The binder covers a patch of helix, loop and strand on a type II toxin-antitoxin system RelE/ParE family toxin from an unclassified Rhizobium. The patch is largely hydrophobic, with polar and charged side chains alongside.

Target sequence: MNVSFTPQATADLSEIHSYIREFDPSAADRILSRIRQVIEIFENFPLLGREGSINGTREFAISGLPYTIVYRIISAVDLDILTIVHQRKLYPPQQD

Starting 84-residue minibinder: SRLERELRVLIRLLRRALRETRDETAKRALRLALGEVREMIREVRAEGDPARARRALRDAVDYARKAYEGYRAYMAFKRREAAQ

Predicted complex (target, then binder):
């Protein structure tokens, strides 16, 4: 599978890294590396995520971290990472 | 129940696959899948409403089945790749 990141997912990773780095810079790098390692598994195992709350999406909560990867299988060869959300944040996002 | 028995069979199949595979990518995927199944079982046990608990159990069975089928498909692909 070819894995692509949406602008939102790219921003989410940057926000996660910046947030953790304020408290523990080495943990920030380790946590991002772990998130990326899980995403790499989706290259060969795209069905590891549960069916998501938004139709057509899948979700995988990373054990031991407060983050869920939300993604979409676009075709037989393409998969998009849509967002990476904190478990205490509402998803899908609520709109005013 | 029938769903509980099916889940136990699927977990045994996933655990056996994890013990037997030498493919590192498959090992990582199987560990992730078993972790997710464990979390889904916790959710079933925490659900107080019997109808929602049964639905959550069905979801866990469906997930475990898809995980095992994905492992089988991956390994079949790897065998075909190696034969070429």
């Amino acid at each position: 599978m070819n894995v692509s990141f949406t602008p939102q997912a790219t921003a989410d990773l940057s926000e996660i890294h910046s947030y953790i780095r304020e408290f523990d810079p080495s943990a920030a790098d380790r946590i991002l590396s772990r998130i990326r390692q899980v995403i790499e598994i989706f290259e060969n195992f795209p069905l590891l995520g549960r069916e998501g709350s938004i139709n057509g999406t899948r979700e995988f909560a990373i054990s031991g971290l407060p983050y869920t990867i939300v993604y979409r299988i676009i075709s037989a060869v393409d998969l998009d990472i849509l967002t990476i959300v904190h478990q205490r944040k509402l998803y899908p996002p609520q709109q005013d | 129940s029938r769903l509980e028995r099916e889940l136990r069979v699927l977990i045994r199949l996933l655990r056996r696959a994890l013990r037997e595979t030498r493919d590192e990518t498959a090992k990582r995927a199987l560990r992730l899948a078993l972790g997710e199944v464990r979390e889904m079982i916790r959710e079933v046990r925490a659900e107080g409403d019997p109808a929602r608990a049964r639905r959550a159990l069905r979801d866990a069975v469906d997930y475990a089945r898809k995980a095992y089928e994905g492992y089988r498909a991956y390994m079949a692909f790897k065998r075909r790749e190696a034969a070429q």

Every statement here about structure or binding rests on computation rather than experiment. Each candidate carries two swaps and is compared with the baseline, the best design so far. Residues belong to the binder unless marked as the target's.

## Candidate 1

Problem: Ala29 in helix 2 rests against target Phe45. Tyr63 in helix 3 contacts target Leu48 and hydrogen-bonds to its backbone. Is p.Ala29Met/p.Tyr63Met predicted to bind less well than the starting design?

Solution: Yes, far less well. No reliable binding arrangement emerges. Crowding at position 29, loss of the tyrosine's hydrogen bond, or both may be responsible.

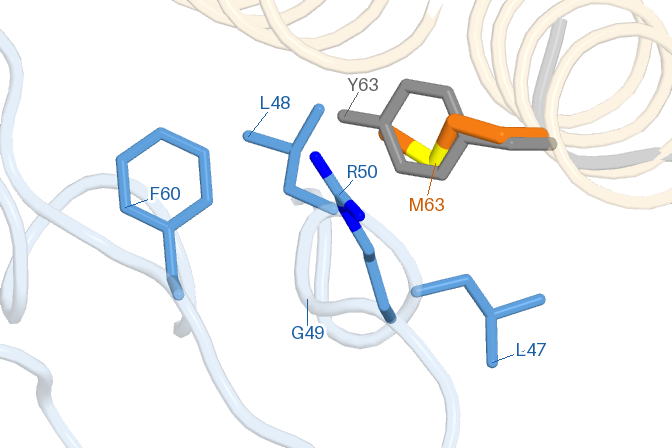
Swap p.Tyr63Met overlaid on the baseline pose near target Leu48 and Arg50, with the old side chain gray, the new orange and target residues blue. Each close-up shows one of several predicted models, with close polar atoms joined by dashes; the discussion ignores those that don't recur across predictions.

## Candidate 2

Problem: In helix 2, Ala29 meets target Phe45 and Ala33 grazes target Leu48. Tell me whether p.Ala29Met/p.Ala33Met affects binding.

Solution: It seems to: predicted binding weakens sharply. The binder cannot be placed with confidence, perhaps because long side chains hold the helix away from the target.

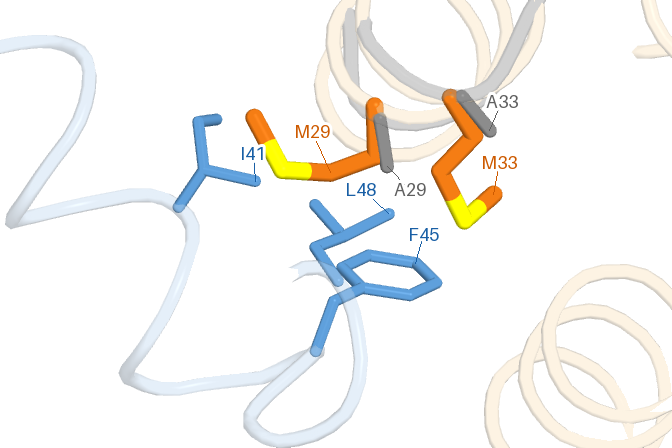
Swaps p.Ala29Met/p.Ala33Met overlaid on the baseline pose, with target Ile41, Phe45 and Leu48.

## Candidate 3

Problem: Glu36 in helix 2 touches target Phe60 and forms a salt bridge with target Arg50. Gly70 in helix 3 brushes target Phe45. Explain what p.Glu36Leu/p.Gly70Met does to binding.

Solution: It greatly impairs predicted binding, leaving the contacts uncertain. Leucine cannot keep the salt bridge, and methionine may overfill the glycine's space.

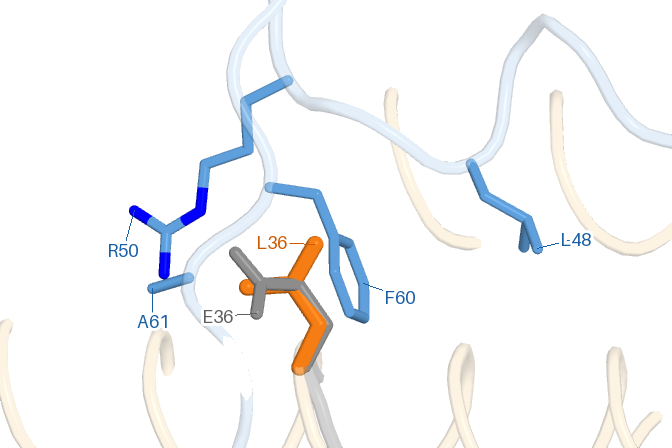
Swap p.Glu36Leu overlaid on the baseline pose, with target Arg50 and Phe60.

## Candidate 4

Problem: In helix 3, Ala56 makes no consistent target contact, and Gly70 just reaches target Phe45. Does p.Ala56Leu/p.Gly70Ser leave binding unchanged?

Solution: No, predicted binding goes up greatly, and both swaps enter the baseline. Ser70 settles against target Phe45, while Leu56 stays off the interface. Serine may fill a small gap, and replacing glycine may steady the helix, though leucine could also contribute.

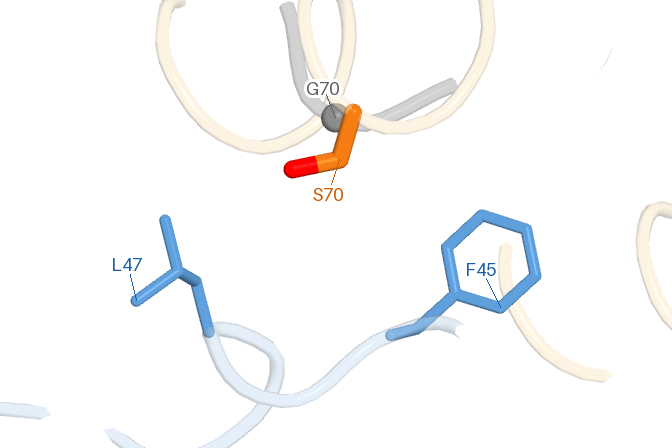
Swap p.Gly70Ser, with target Phe45 and Leu47.

## Candidate 5

Problem: Ala29 and helix 3's Tyr74 both contact target Phe45, and Tyr74 also meets target Asn44. Is p.Ala29Leu/p.Tyr74His expected to bind less well than the baseline?

Solution: Yes, much less well, with no dependable placement. Leucine may be too bulky, and histidine offers less hydrophobic surface than tyrosine.

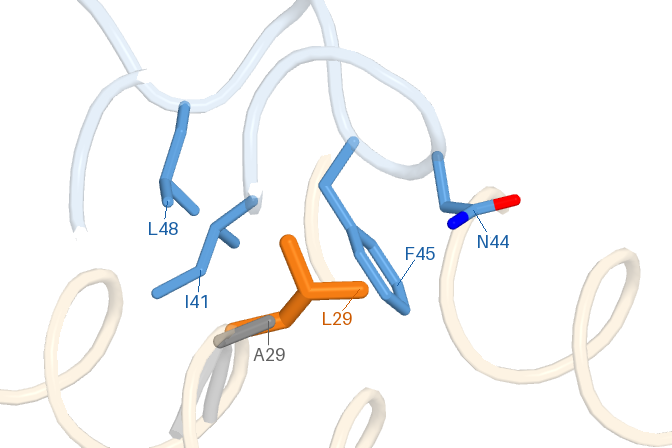
Swap p.Ala29Leu overlaid on the baseline pose, with target Ile41 and Phe45.

## Candidate 6

Problem: Ala29 adjoins target Phe45, and Tyr63 hydrogen-bonds to the backbone of target Leu48. Tell me whether p.Ala29Leu/p.Tyr63Phe affects binding.

Solution: It seems to: computed binding weakens greatly, and the complex is uncertain. Phenylalanine lacks the bonding hydroxyl, but enlarging position 29 could explain the loss alone.

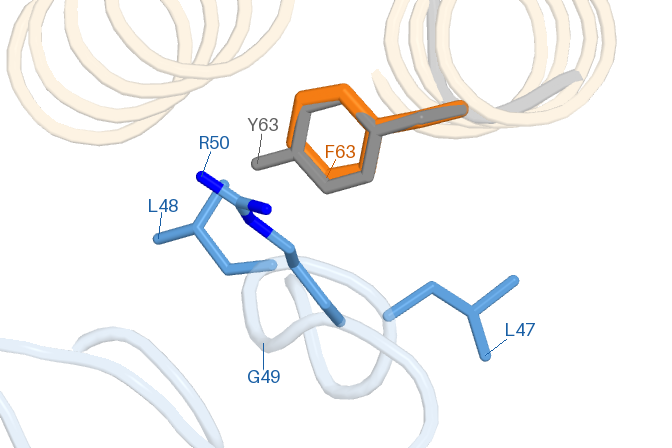
Swap p.Tyr63Phe overlaid on the baseline pose, with target Leu48 and Arg50.

## Candidate 7

Problem: Arg28 in helix 2 lies against target Ile41, while Phe77 in helix 3 has no lasting target contact. Explain what p.Arg28Ile/p.Phe77Arg does to binding.

Solution: It enhances predicted binding, and both swaps carry forward. Ile28 keeps the contact with target Ile41, and Arg77 hydrogen-bonds to target Asn44. Either the hydrophobic match or the new polar link could account for the gain.

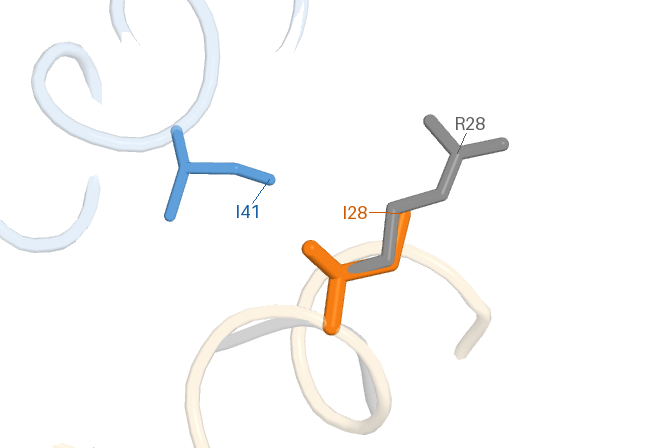
Swap p.Arg28Ile, with target Ile41.

## Candidate 8

Problem: Thr25 in helix 2 sits against target Phe45, and Ala33 skims target Leu48. Does p.Thr25Ile/p.Ala33Val leave binding unchanged?

Solution: No, modelled binding goes down steeply. Ile25 only grazes target Ile41 and Phe45, and Val33 gains no firmer contact. The added bulk may prevent close seating.

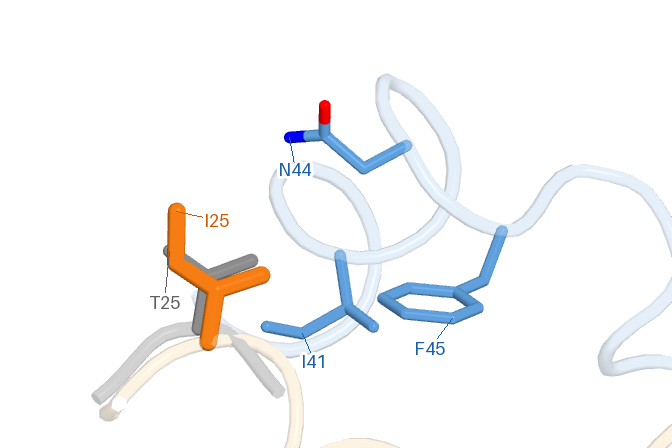
Swap p.Thr25Ile, with target Ile41, Asn44 and Phe45.

## Candidate 9

Problem: Thr25 and Ser70 both lean on target Phe45. Is p.Thr25Val/p.Ser70Asn predicted to bind less well than the baseline?

Solution: Yes, far less well. Yet both contacts persist, Asn70 hydrogen-bonds to the backbone of target Asn44, and Lys66 gains a salt bridge with target Glu51. The contacts do not explain this loss.

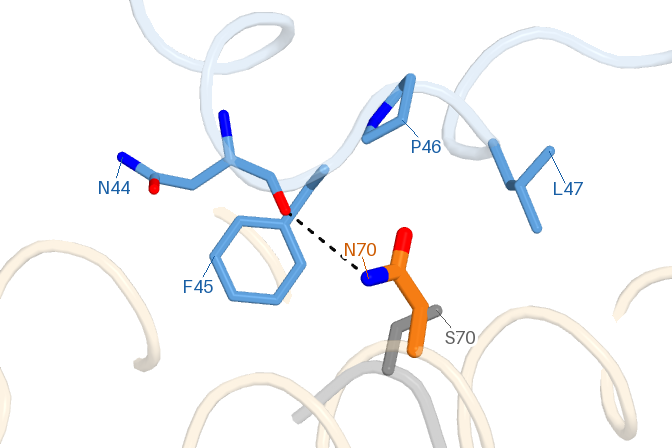
Swap p.Ser70Asn, with target Asn44 and Phe45.

## Candidate 10

Problem: Leu32 in helix 2 nestles among target Ile41, Leu48 and Phe60, while Ser70 meets target Phe45. Tell me whether p.Leu32Arg/p.Ser70Arg affects binding.

Solution: It seems to: predicted binding weakens severely, with no convincing complex. Long, charged side chains probably suit these hydrophobic surroundings poorly, since burying a charge is costly.

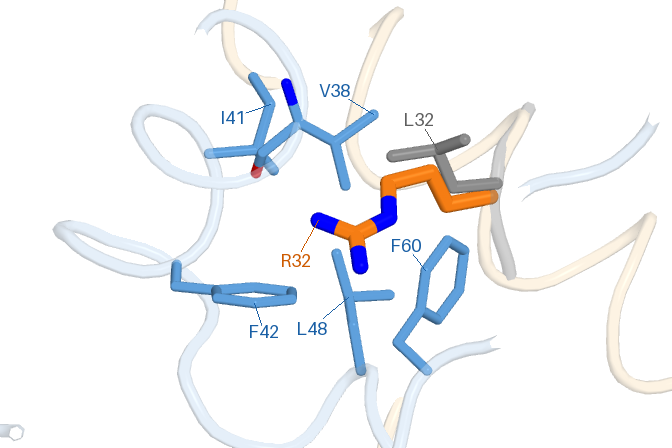
Swap p.Leu32Arg overlaid on the baseline pose, with target Ile41, Leu48 and Phe60.

## Candidate 11

Problem: Ala29 contacts target Phe45, and Glu43 in helix 2 forms a salt bridge with target Arg50. Explain what p.Ala29Lys/p.Glu43Arg does to binding.

Solution: It strongly impairs computed binding, and the binder's position is unresolved. Lysine may crowd target Phe45, while Arg43 would likely repel target Arg50.

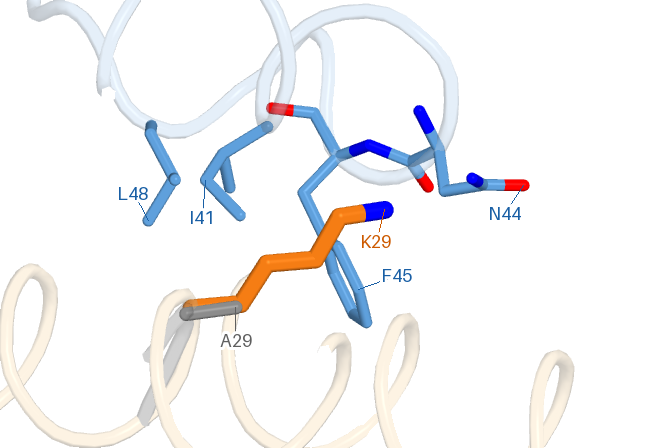
Swap p.Ala29Lys overlaid on the baseline pose, with target Ile41 and Phe45.

## Candidate 12

Problem: Thr25 touches target Phe45, and Leu32 spans target Ile41, Leu48 and Phe60. Does p.Thr25Ile/p.Leu32Phe leave binding unchanged?

Solution: No, predicted binding goes far down. Ile25 contacts target Glu40, Ile41 and Phe45, and Ile28 reaches target Gln37, but Phe32 loses target Ile41. The larger residues may shift the helix into a poorer fit despite the added contacts.

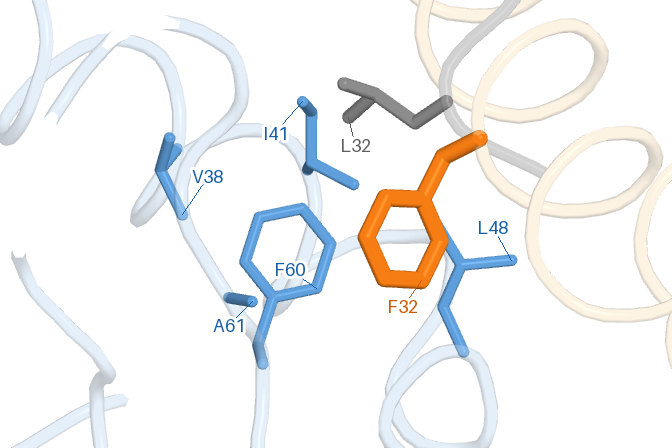
Swap p.Leu32Phe, with target Ile41, Leu48 and Phe60.

## Candidate 13

Problem: Glu36 lies along target Arg50 in a salt bridge, and Ala67 in helix 3 has no regular target partner. Is p.Glu36Thr/p.Ala67Gln expected to bind less well than the baseline?

Solution: No, it is predicted to bind better and becomes the baseline. Thr36 still touches target Arg50, as Tyr63 now does. Gln67 contacts target Leu48 and hydrogen-bonds to the backbone of target Leu47. These additions plausibly outweigh the lost salt bridge, though neither swap is tested alone.

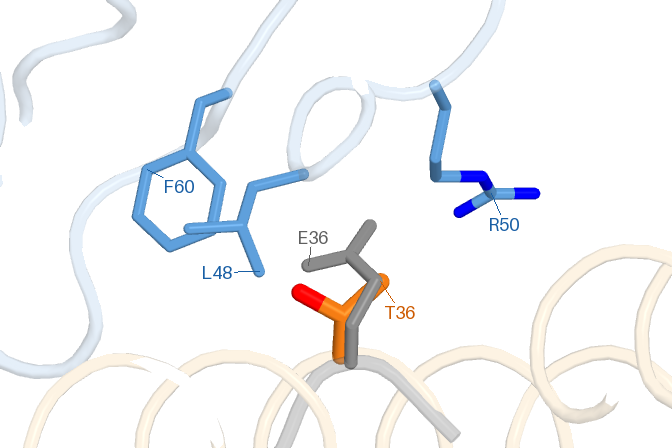
Swap p.Glu36Thr, with target Leu48, Arg50 and Phe60.

## Candidate 14

Problem: Lys66 in helix 3 rests on target Leu47, and Arg77 hydrogen-bonds to target Asn44. Tell me whether p.Lys66Glu/p.Arg77Met affects binding.

Solution: It doesn't appear to in the prediction, so the baseline stays. Glu66 keeps its contact and adds a salt bridge with target Arg58, while Met77 only brushes target Asn44. Gain and loss may cancel.

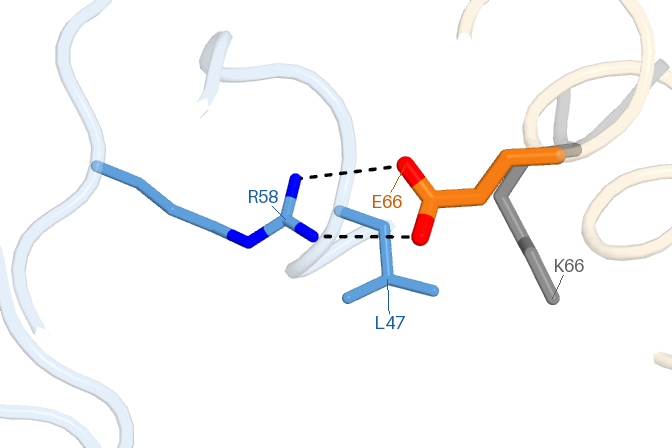
Swap p.Lys66Glu, with target Leu47 and Arg58.

## Candidate 15

Problem: In helix 3, Lys66 contacts target Leu47 and Tyr71 scarcely reaches target Phe45. Explain what p.Lys66Arg/p.Tyr71Thr does to binding.

Solution: It leaves predicted binding about unchanged, and neither swap is kept. Both contacts remain similar, although Arg66 brings positive charge near target Arg58. These positions seem fairly tolerant.

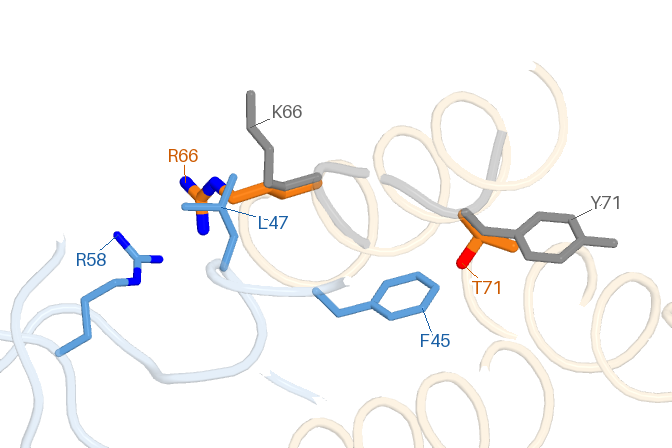
Swaps p.Lys66Arg/p.Tyr71Thr, with target Phe45, Leu47 and Arg58.

## Candidate 16

Problem: Thr25 meets target Phe45, and Thr36 meets target Arg50. Does p.Thr25Met/p.Thr36Ile leave binding unchanged?

Solution: No, modelled binding goes down. Met25 additionally reaches target Ile41 and Ile36 reaches target Phe60, but Leu32 loses target Ile41 and Gln67 loses target Leu48. The new packing may displace better contacts.

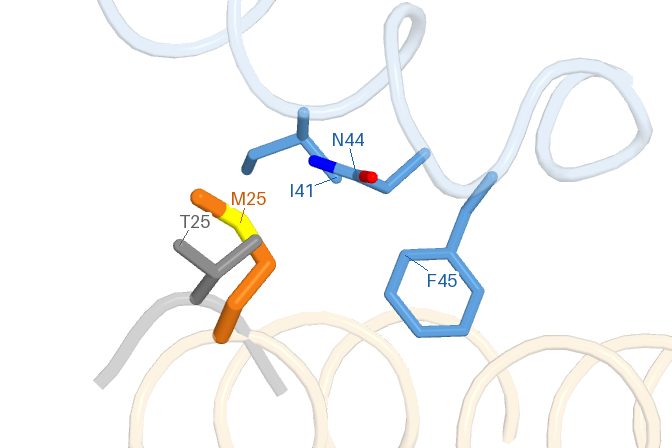
Swap p.Thr25Met, with target Ile41, Asn44 and Phe45.

## What the predictions favor

The best design is candidate 13, predicted to bind far better than the start through a confidently modelled interface. It carries p.Arg28Ile/p.Glu36Thr/p.Ala56Leu/p.Ala67Gln/p.Gly70Ser/p.Phe77Arg.

Final sequence: SRLERELRVLIRLLRRALRETRDETAKIALRLALGTVREMIREVRAEGDPARARRLLRDAVDYARKQYESYRAYMARKRREAAQ

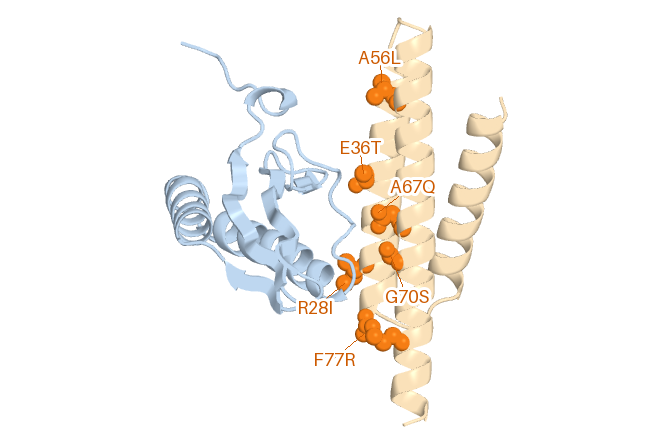
The whole final complex, with the target pale blue, the binder pale orange and side chains that differ from the start as orange spheres.

Because swaps come in pairs, preferences at single positions are inferences. The predictions favor small residues around target Phe45, namely Thr25, Ala29 and Ser70, with aromatic Tyr74 alongside. Aliphatic Ile28 and Leu32 cover target Ile41, and Leu32 extends to target Leu48 and Phe60.

Around this core, they favor hydrogen-bond donors: Tyr63 and Gln67 for the backbone of target Leu48 and Leu47, and Arg77 for target Asn44. Thr36, Met40 and acidic Glu43 engage target Arg50, while position 66 appears to accept either charge.

They argue against enlarging Ala29 or Ala33, replacing Thr25 with a hydrophobic residue, going beyond serine's size at position 70, or putting charge or an aromatic ring at position 32. On this surface, close fit appears to matter more than added bulk.